# Designing a minibinder against bacterial sigma-70 region 2

An arginine stood out from one helix of the site studied here, offering a positive tip for acidic partners and a long stem for nonpolar ones. It belonged to the target, region 2 of bacterial sigma-70, a family of proteins that guide RNA polymerase to promoters.

Target sequence: MTWDTVALIGRAHQGDKEARDILFHENTGLIYSVAHRFLGRGAEMEDLFQIGSIGLLKAVDKFDLSYDVKFSTYAVPMIAGEIKRFLRDDGMLKVSRSIKRKSISHL

Starting binder, 91 residues: PKTISFDEAKQVFEDAGADELLDIAEILVEANGSNEISNADLKSLYAFKQLDEPDEMDMNESADDLIEELESEYPDDEDAKALIELAKKLQ

The two are predicted to dock like this:
Amino acid sequence: MTWDTVALIGRAHQGDKEARDILFHENTGLIYSVAHRFLGRGAEMEDLFQIGSIGLLKAVDKFDLSYDVKFSTYAVPMIAGEIKRFLRDDGMLKVSRSIKRKSISHL
Amino acid sequence: PKTISFDEAKQVFEDAGADELLDIAEILVEANGSNEISNADLKSLYAFKQLDEPDEMDMNESADDLIEELESEYPDDEDAKALIELAKKLQ
């Protein structure tokens, strides 16, 4: 974690939208790095990036400034967790859509 | 020591066949600008291993507590055994 990141997180926790935007844009490379590991599982990079962005912003909101750790160490599992959940739930949604179509066809 | 060299961690992950953990560990060391794996990095890898949204991580949790959680939640898992082996190096 750089000293700039800690200051920006503190500002974001106080409701500073500019700080939150800076943190997002400075960490887009991290989102892509994590999302790249999930390519080929039925989702495009654009979708994985959008889902991973949710995880990044959750990490910004939840990062405890008392941690003596790099922000990326905290953020990586948050990003990956959103993507993993999306891919699992999307598979469940596809099964649900199939069941829905069978029900409609019987109606 | 409070950290594990990335080369040591890589060997442990390769021996266990923990390919996803190794991939994430590589992302962590690159992002952190380091060649070492800390206790916090092991907690990050554990949270990644959990399939659901990670519960709030306690980055101040000890290596002892991490080992206890891994043994309780994943008693027969090769990824977990690899994480336990690494966490023991930090005790």

All structures and effects on binding described here were computed, not measured in a laboratory.

The arginine was the target's Arg37. The starting binder's helix 2 lay against it, helix 3 crossed the target's Thr73 and Pro77, and the following loop reached the target's Tyr67 and Tyr74. Every change was made in the binder, and each design was built on and compared with the best design so far.

## Design 1

The changes p.Met57Val and p.Met59Leu altered the loop. Met57 had rested on the target's Tyr74, Pro77 and Met78, with a backbone hydrogen bond to Tyr67, while Met59 had lain against Tyr67, Val69 and Tyr74.

The pair was predicted to be harmless but no better, and was not kept. Val57 reached only the target's Pro77, and Leu59 met Thr73 and Tyr74. This patch apparently accepted other nonpolar shapes.

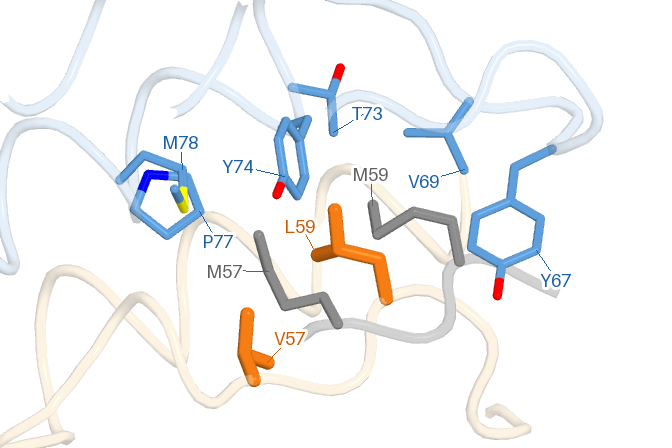
Changes p.Met57Val and p.Met59Leu near the target's Tyr67, Tyr74 and Pro77, with old side chains gray, new ones orange and target residues blue. Throughout, dashed lines are the polar contacts of just the one model drawn; some don't hold up in repeat predictions, and the text doesn't count them.

## Design 2

Next came p.Lys49Gln in helix 3 and p.Asp58Ile in the loop. The old residues had only grazed the target's Lys84 and Tyr67, respectively.

By the score, the design was about level, and it was set aside. Neither new residue held a steady contact. The binder shifted, gaining a salt bridge from Glu20 to the target's Lys84 while Ala47 left the target's Pro77. Such gains and losses may have canceled.

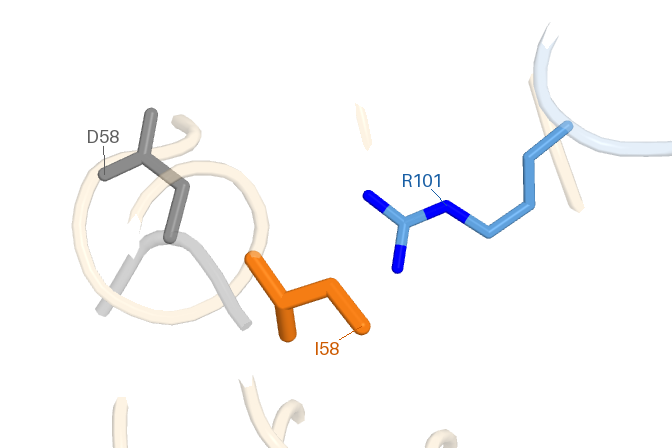
Change p.Asp58Ile with the target's Arg101, the old binder laid onto the new pose.

## Design 3

In helix 2, p.Glu20Arg replaced a salt-bridge partner of the target's Arg41, and p.Leu28Glu replaced a side chain nestled against the target's Val76.

Together they were predicted to be harmful and were dropped. Arg20 touched the target's Leu107 but brought positive charge near Arg41, and Glu28 set a carboxylate against nonpolar Val76. The binder's Asp23 also lost its salt bridge to the target's Arg37. Either mismatch could have been responsible.

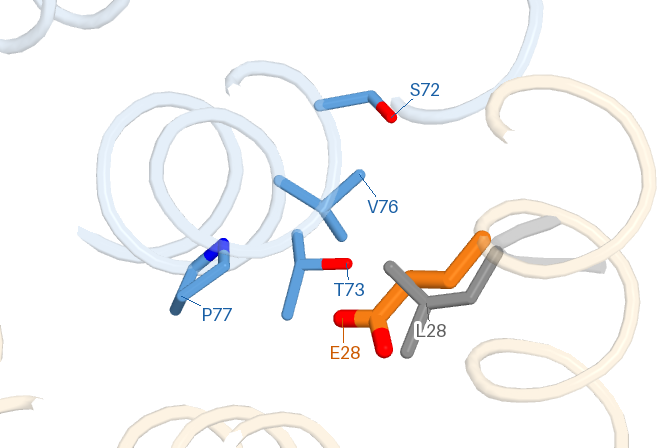
Change p.Leu28Glu beside the target's Thr73 and Val76.

## Design 4

The changes p.Ala31Ile and p.Leu51Phe enlarged two side chains. Ala31, in helix 2, had brushed the target's Leu30 and Ser72; Leu51, in the loop, had skimmed Lys84, Arg85 and Arg88.

The predicted effect was neutral, and neither was retained. Ile31 settled on the target's Leu30 and Phe51 on Gly81. Other contacts came and went, including the loss of the hydrogen bond from the binder's Asp41 to the target's Thr73, so added packing may have been offset elsewhere.

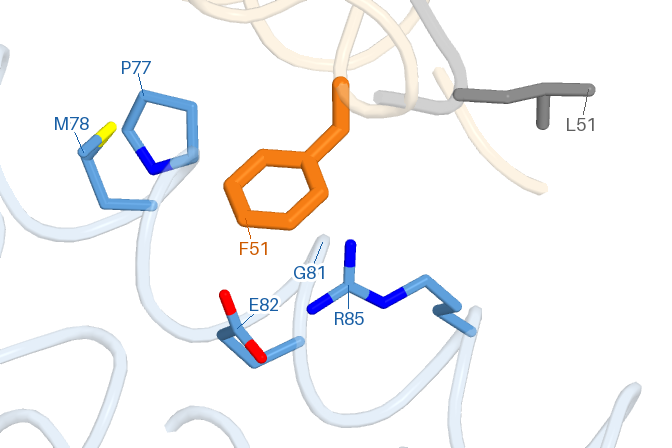
Change p.Leu51Phe near the target's Gly81 and Arg85, the old binder laid onto the new pose.

## Design 5

This design combined p.Ile27Met in helix 2 with p.Ser44Val in helix 3. Ile27 had sat against the target's Ser33, Val34 and Arg37. Ser44 had touched the target's Thr73 and Pro77 and hydrogen-bonded to the Thr73 backbone.

It was far inferior by the score and was discarded. Met27 additionally reached the target's Val76, while Val44 kept the packing without the hydrogen bond. The binder's Asp41, Ala47 and Phe48 each lost a contact, suggesting that a longer or wider side chain had unseated helix 3. The two changes could not be judged separately.

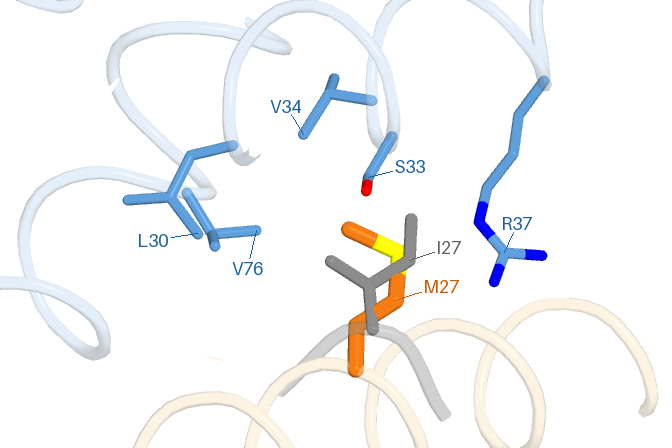
Change p.Ile27Met among the target's Ser33, Val34, Arg37 and Val76.

## Design 6

Here p.Phe48Lys in helix 3 accompanied p.Glu53Asp in the loop. Phe48 had leaned on the target's Phe38, Ala80 and Lys84, with a backbone hydrogen bond to Lys84. Glu53 had scarcely reached the target's Arg85.

The combination was predicted to be very harmful and was not kept. Lys48 lost the target's Phe38 and placed a like charge beside Lys84, whereas Asp53 remained marginal. Trading aromatic packing for repulsion seemed the likelier cause.

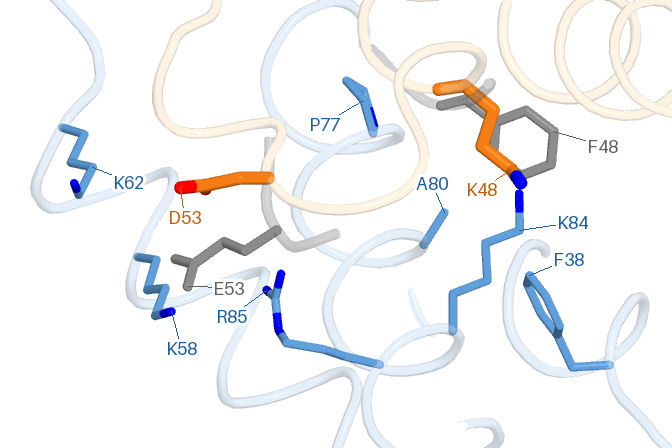
Changes p.Phe48Lys and p.Glu53Asp near the target's Phe38, Lys84 and Arg85.

## Design 7

The change p.Ile27Tyr put a ring where isoleucine had met the target's Ser33, Val34 and Arg37, and p.Asp52Ser replaced a loop residue salt-bridged to the target's Arg88.

By the score, the result was far inferior, and it was dropped. Tyr27 hydrogen-bonded to the backbone of the target's Ser33 but left Val34, and Ser52 merely grazed Arg85. Poorer nonpolar fit, the missing salt bridge or both could have accounted for this.

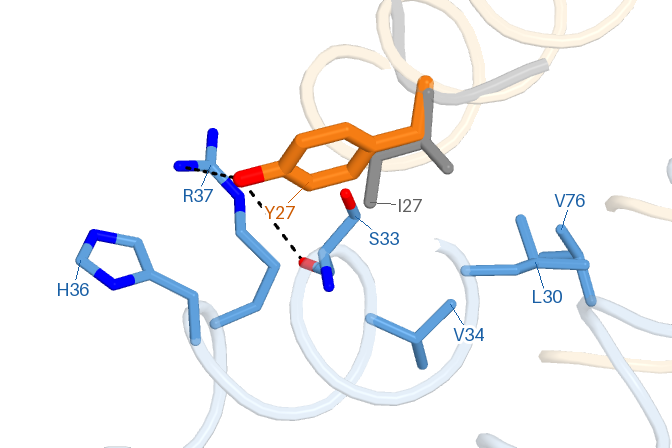
Change p.Ile27Tyr beside the target's Ser33, Val34 and Arg37.

## Design 8

With p.Ile27Trp, the same site by the target's Ser33, Val34 and Arg37 received a larger ring. In helix 3, p.Asp41Tyr replaced a hydrogen-bond partner of the target's Thr73.

These changes were predicted to be strongly harmful and were discarded. Trp27 spread over the target's Leu30, Ser33, Val34 and Val76 but left Arg37, which also lost its salt bridge with the binder's Asp23. Tyr41 hardly reached the target's Thr73. Crowding at position 27 was a plausible, though not isolated, cause.

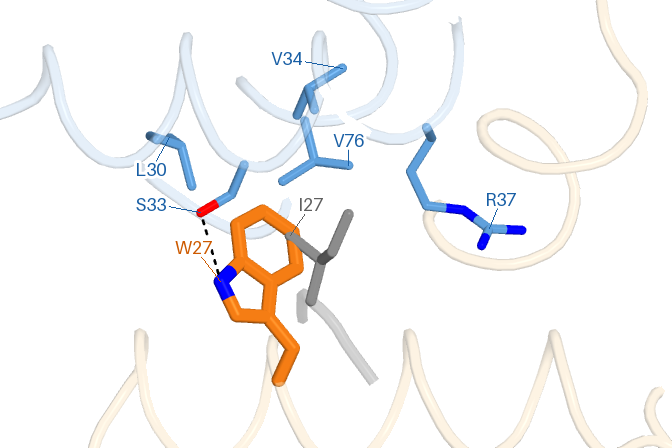
Change p.Ile27Trp among the target's Leu30, Val34, Arg37 and Val76.

## Design 9

In helix 2, p.Asp23Ser replaced a residue that had both lain against and salt-bridged the target's Arg37. It came with p.Glu53Asp, at the fringe of the target's Arg85.

The pair was predicted to be harmless, without a gain, and was not adopted. Ser23 hydrogen-bonded to the target's Arg37, and Asp53 had no steady contact. A neutral polar partner apparently sufficed, perhaps because the binder's Glu26 still supplied negative charge. The result also pointed to p.Phe48Lys as the costly change in design 6.

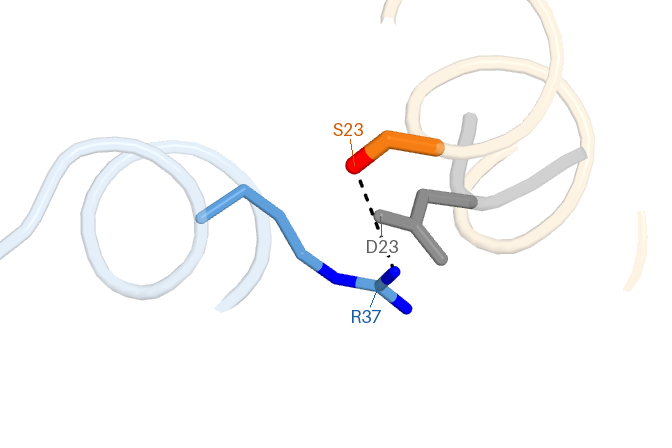
Change p.Asp23Ser beside the target's Arg37.

## Design 10

The single change p.Lys88Arg fell in helix 5, where the lysine had made no lasting contact with the target.

The score was essentially unchanged, and lysine stayed. The new arginine also made no steady contact, so little effect was expected from a swap that preserved charge.

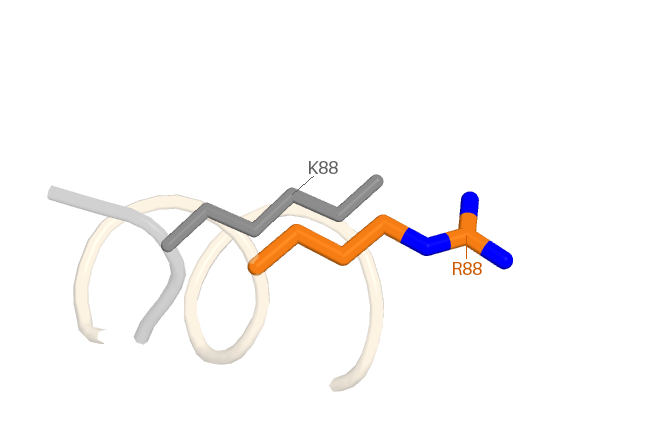
Change p.Lys88Arg, with no target residue close enough to be drawn.

## Design 11

Now p.Ile27Tyr was made alone, again replacing the isoleucine that faced the target's Ser33, Val34 and Arg37.

It was predicted to be very harmful and was rejected. Tyr27 touched the target's Leu30 and Ser33 and hydrogen-bonded to the Leu30 backbone, but left Val34 and Arg37. The binder's Ser44 and Phe48 also lost packing. This change was thus sufficient for a large loss, probably because the ring was too bulky, as methionine and tryptophan may also have been.

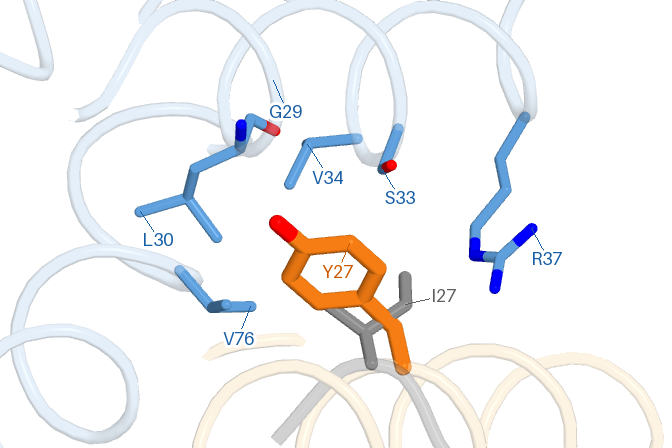
Change p.Ile27Tyr near the target's Leu30, Ser33 and Val34.

## Design 12

The loop received p.Pro54Glu and p.Met59Tyr. Pro54 had rested on the target's Pro77, and Met59 on Tyr67, Val69 and Tyr74.

The design was superior by the score and became the best design so far. Glu54 had no steady contact, while Tyr59 kept the methionine's partners. The binder's Leu51 engaged the target's Arg85 and Glu20 bridged to Lys84, although Met57 and Phe48 lost contacts. A ring may have suited the tyrosine-rich patch, or removing proline may have let the loop resettle.

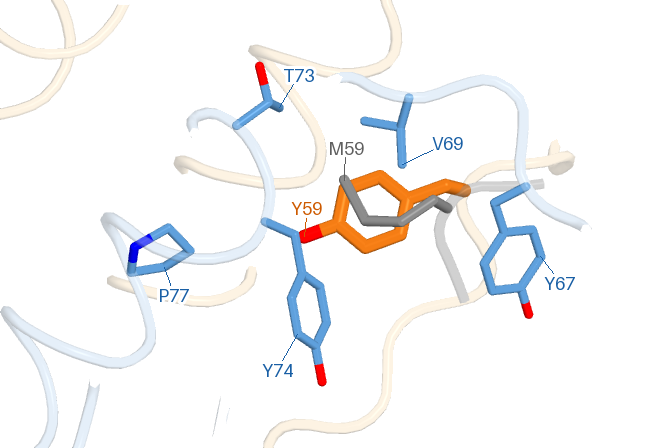
Change p.Met59Tyr among the target's Tyr67, Val69 and Tyr74.

## Design 13

The change p.Ser44Ala removed the hydroxyl from a helix 3 residue that had touched the target's Thr73 and Pro77 and hydrogen-bonded to the Thr73 backbone.

This was predicted to be helpful and was carried forward. Ala44 kept the packing without the hydrogen bond. Elsewhere, the binder's Asn60 gained a hydrogen bond to the target's Ser66, and Asn32 lost one to Lys70. Alanine favors helices and needs no polar partner; it probably also fitted a space too tight for the valine of design 5.

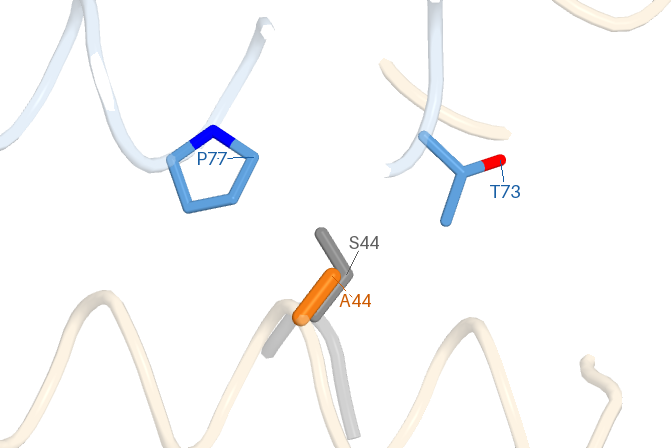
Change p.Ser44Ala against the target's Thr73 and Pro77.

## Design 14

Next, p.Ile27Val shortened the side chain now touching the target's Ser33, Val34, Arg37 and Val76. In helix 3, p.Ala47Thr enlarged one that only brushed the target's Pro77.

By the score, this design was superior, and both changes were kept. Val27 retained the isoleucine's partners, and Thr47 rested on the target's Pro77. The binder's Glu26 packed against the target's Arg37 and Glu30 salt-bridged it, although Asn32 and Asp41 each lost a contact. Valine may have let helix 2 settle closer while threonine filled a gap, but neither could be credited alone.

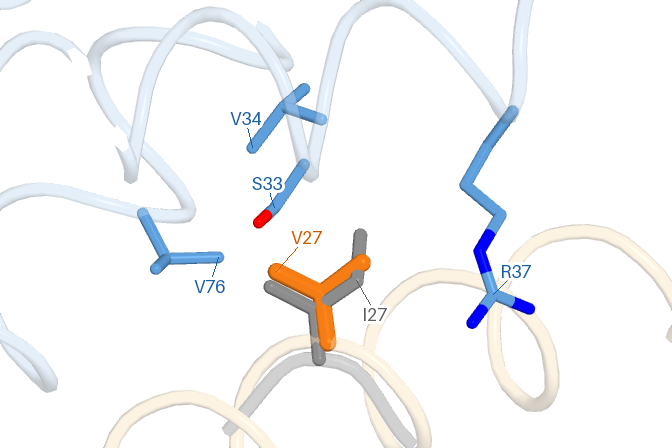
Change p.Ile27Val among the target's Ser33, Val34, Arg37 and Val76.

## Design 15

The change p.Asp58Lys reversed the charge of a loop residue that had just grazed the target's Tyr67.

It was predicted to be harmful and was dropped. Lys58 had no steady contact, so direct contacts did not explain the result. Despite gains elsewhere, the binder's Asp52 lost its salt bridge to the target's Arg88, and Glu56 its hydrogen bond to Tyr74. Since isoleucine had been tolerated here in design 2, the added positive charge may have mattered more than the missing acid.

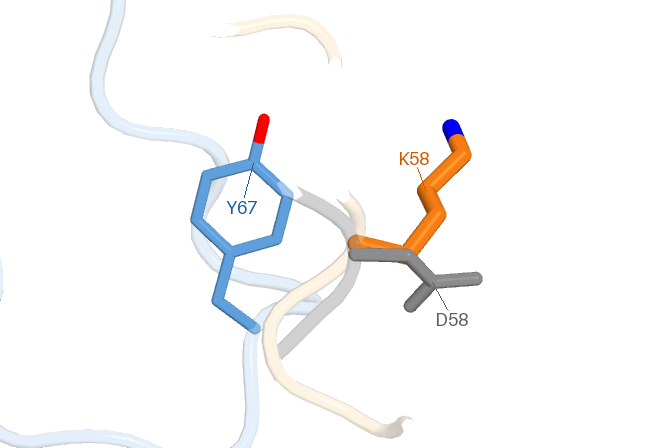
Change p.Asp58Lys near the target's Tyr67.

## Design 16

In helix 2, p.Val27Ile restored isoleucine where valine had met the target's Ser33, Val34, Arg37 and Val76, and p.Glu30Pro replaced a salt-bridge partner of Arg37.

The design was far inferior by the score and was discarded. Ile27 kept the same partners, but Pro30 made no steady contact, and the binder's Glu26 and Thr47 lost packing. Proline lacks the amide hydrogen that helices rely on, making it the stronger suspect, though isoleucine may have contributed.

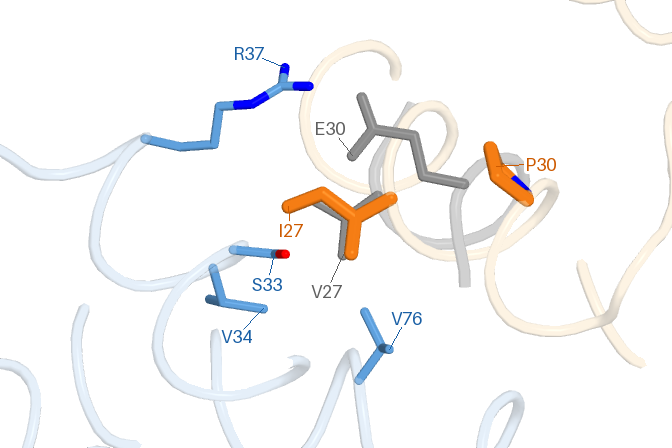
Changes p.Val27Ile and p.Glu30Pro near the target's Val34 and Arg37.

## Design 17

The change p.Leu28Gln put an amide in helix 2, where leucine had lain against the target's Thr73 and Val76.

The prediction marked it as harmful, and leucine stayed. Gln28 still touched the target's Val76 and hydrogen-bonded to the Thr73 backbone. The binder's Asn32 and Asp41 regained contacts, but Thr47 left the target's Pro77. As with glutamate in design 3, a polar group seemed poorly suited to this nonpolar spot.

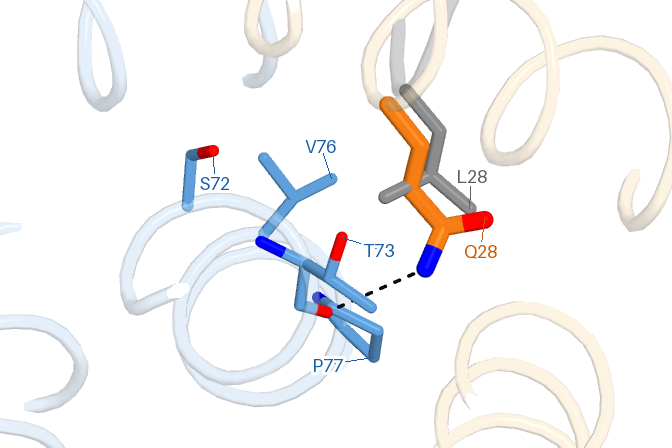
Change p.Leu28Gln beside the target's Thr73 and Val76.

## The overall best design

Design 14 was the best overall, carrying p.Ile27Val, p.Ser44Ala, p.Ala47Thr, p.Pro54Glu and p.Met59Tyr. It was far superior to the start by the score, and its interface was predicted with confidence.

Final sequence: PKTISFDEAKQVFEDAGADELLDIAEVLVEANGSNEISNADLKALYTFKQLDEEDEMDYNESADDLIEELESEYPDDEDAKALIELAKKLQ

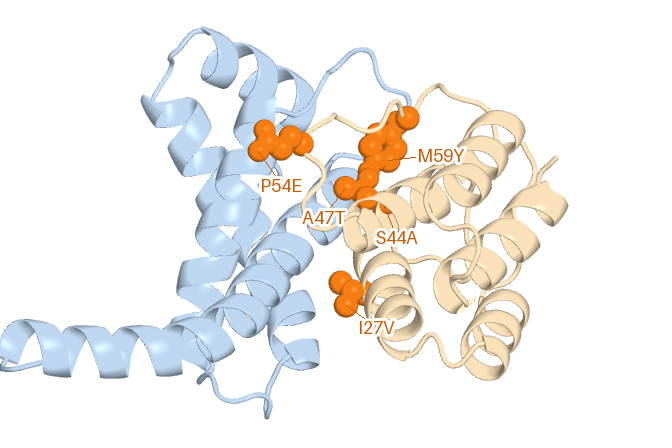
The whole final complex, with the target pale blue, the binder pale orange and side chains that differ from the start as orange spheres.

## What this target wanted from a binder

The predictions favored a compact nonpolar center: valine at binder position 27 against the target's Val34 and Arg37, leucine at 28 against Val76, and alanine at 44 against Thr73 and Pro77, with threonine at 47 alongside. They favored aromatic rings at 48, by the target's Phe38, and at 59, by Tyr67 and Tyr74. Support for Val27, Thr47 and Tyr59 came only from paired changes.

Around this center, the favored model matched the binder's acids to the target's basic residues: Asp23, Glu26 and Glu30 to Arg37, Glu20 to Arg41 and Lys84, and Asp52 to Arg88. Serine was tolerated at 23. The binder's Asn32 added hydrogen bonds to the target's Ser72 and Thr73.

The predictions disfavored bulk at binder position 27, polar groups at 28 and lysine at 58. With less certainty, because other changes came along, they also disfavored positive charge at 20 or 48, valine at 44 and proline at 30. A new hydrogen bond did not make up for a poor nonpolar fit in these models.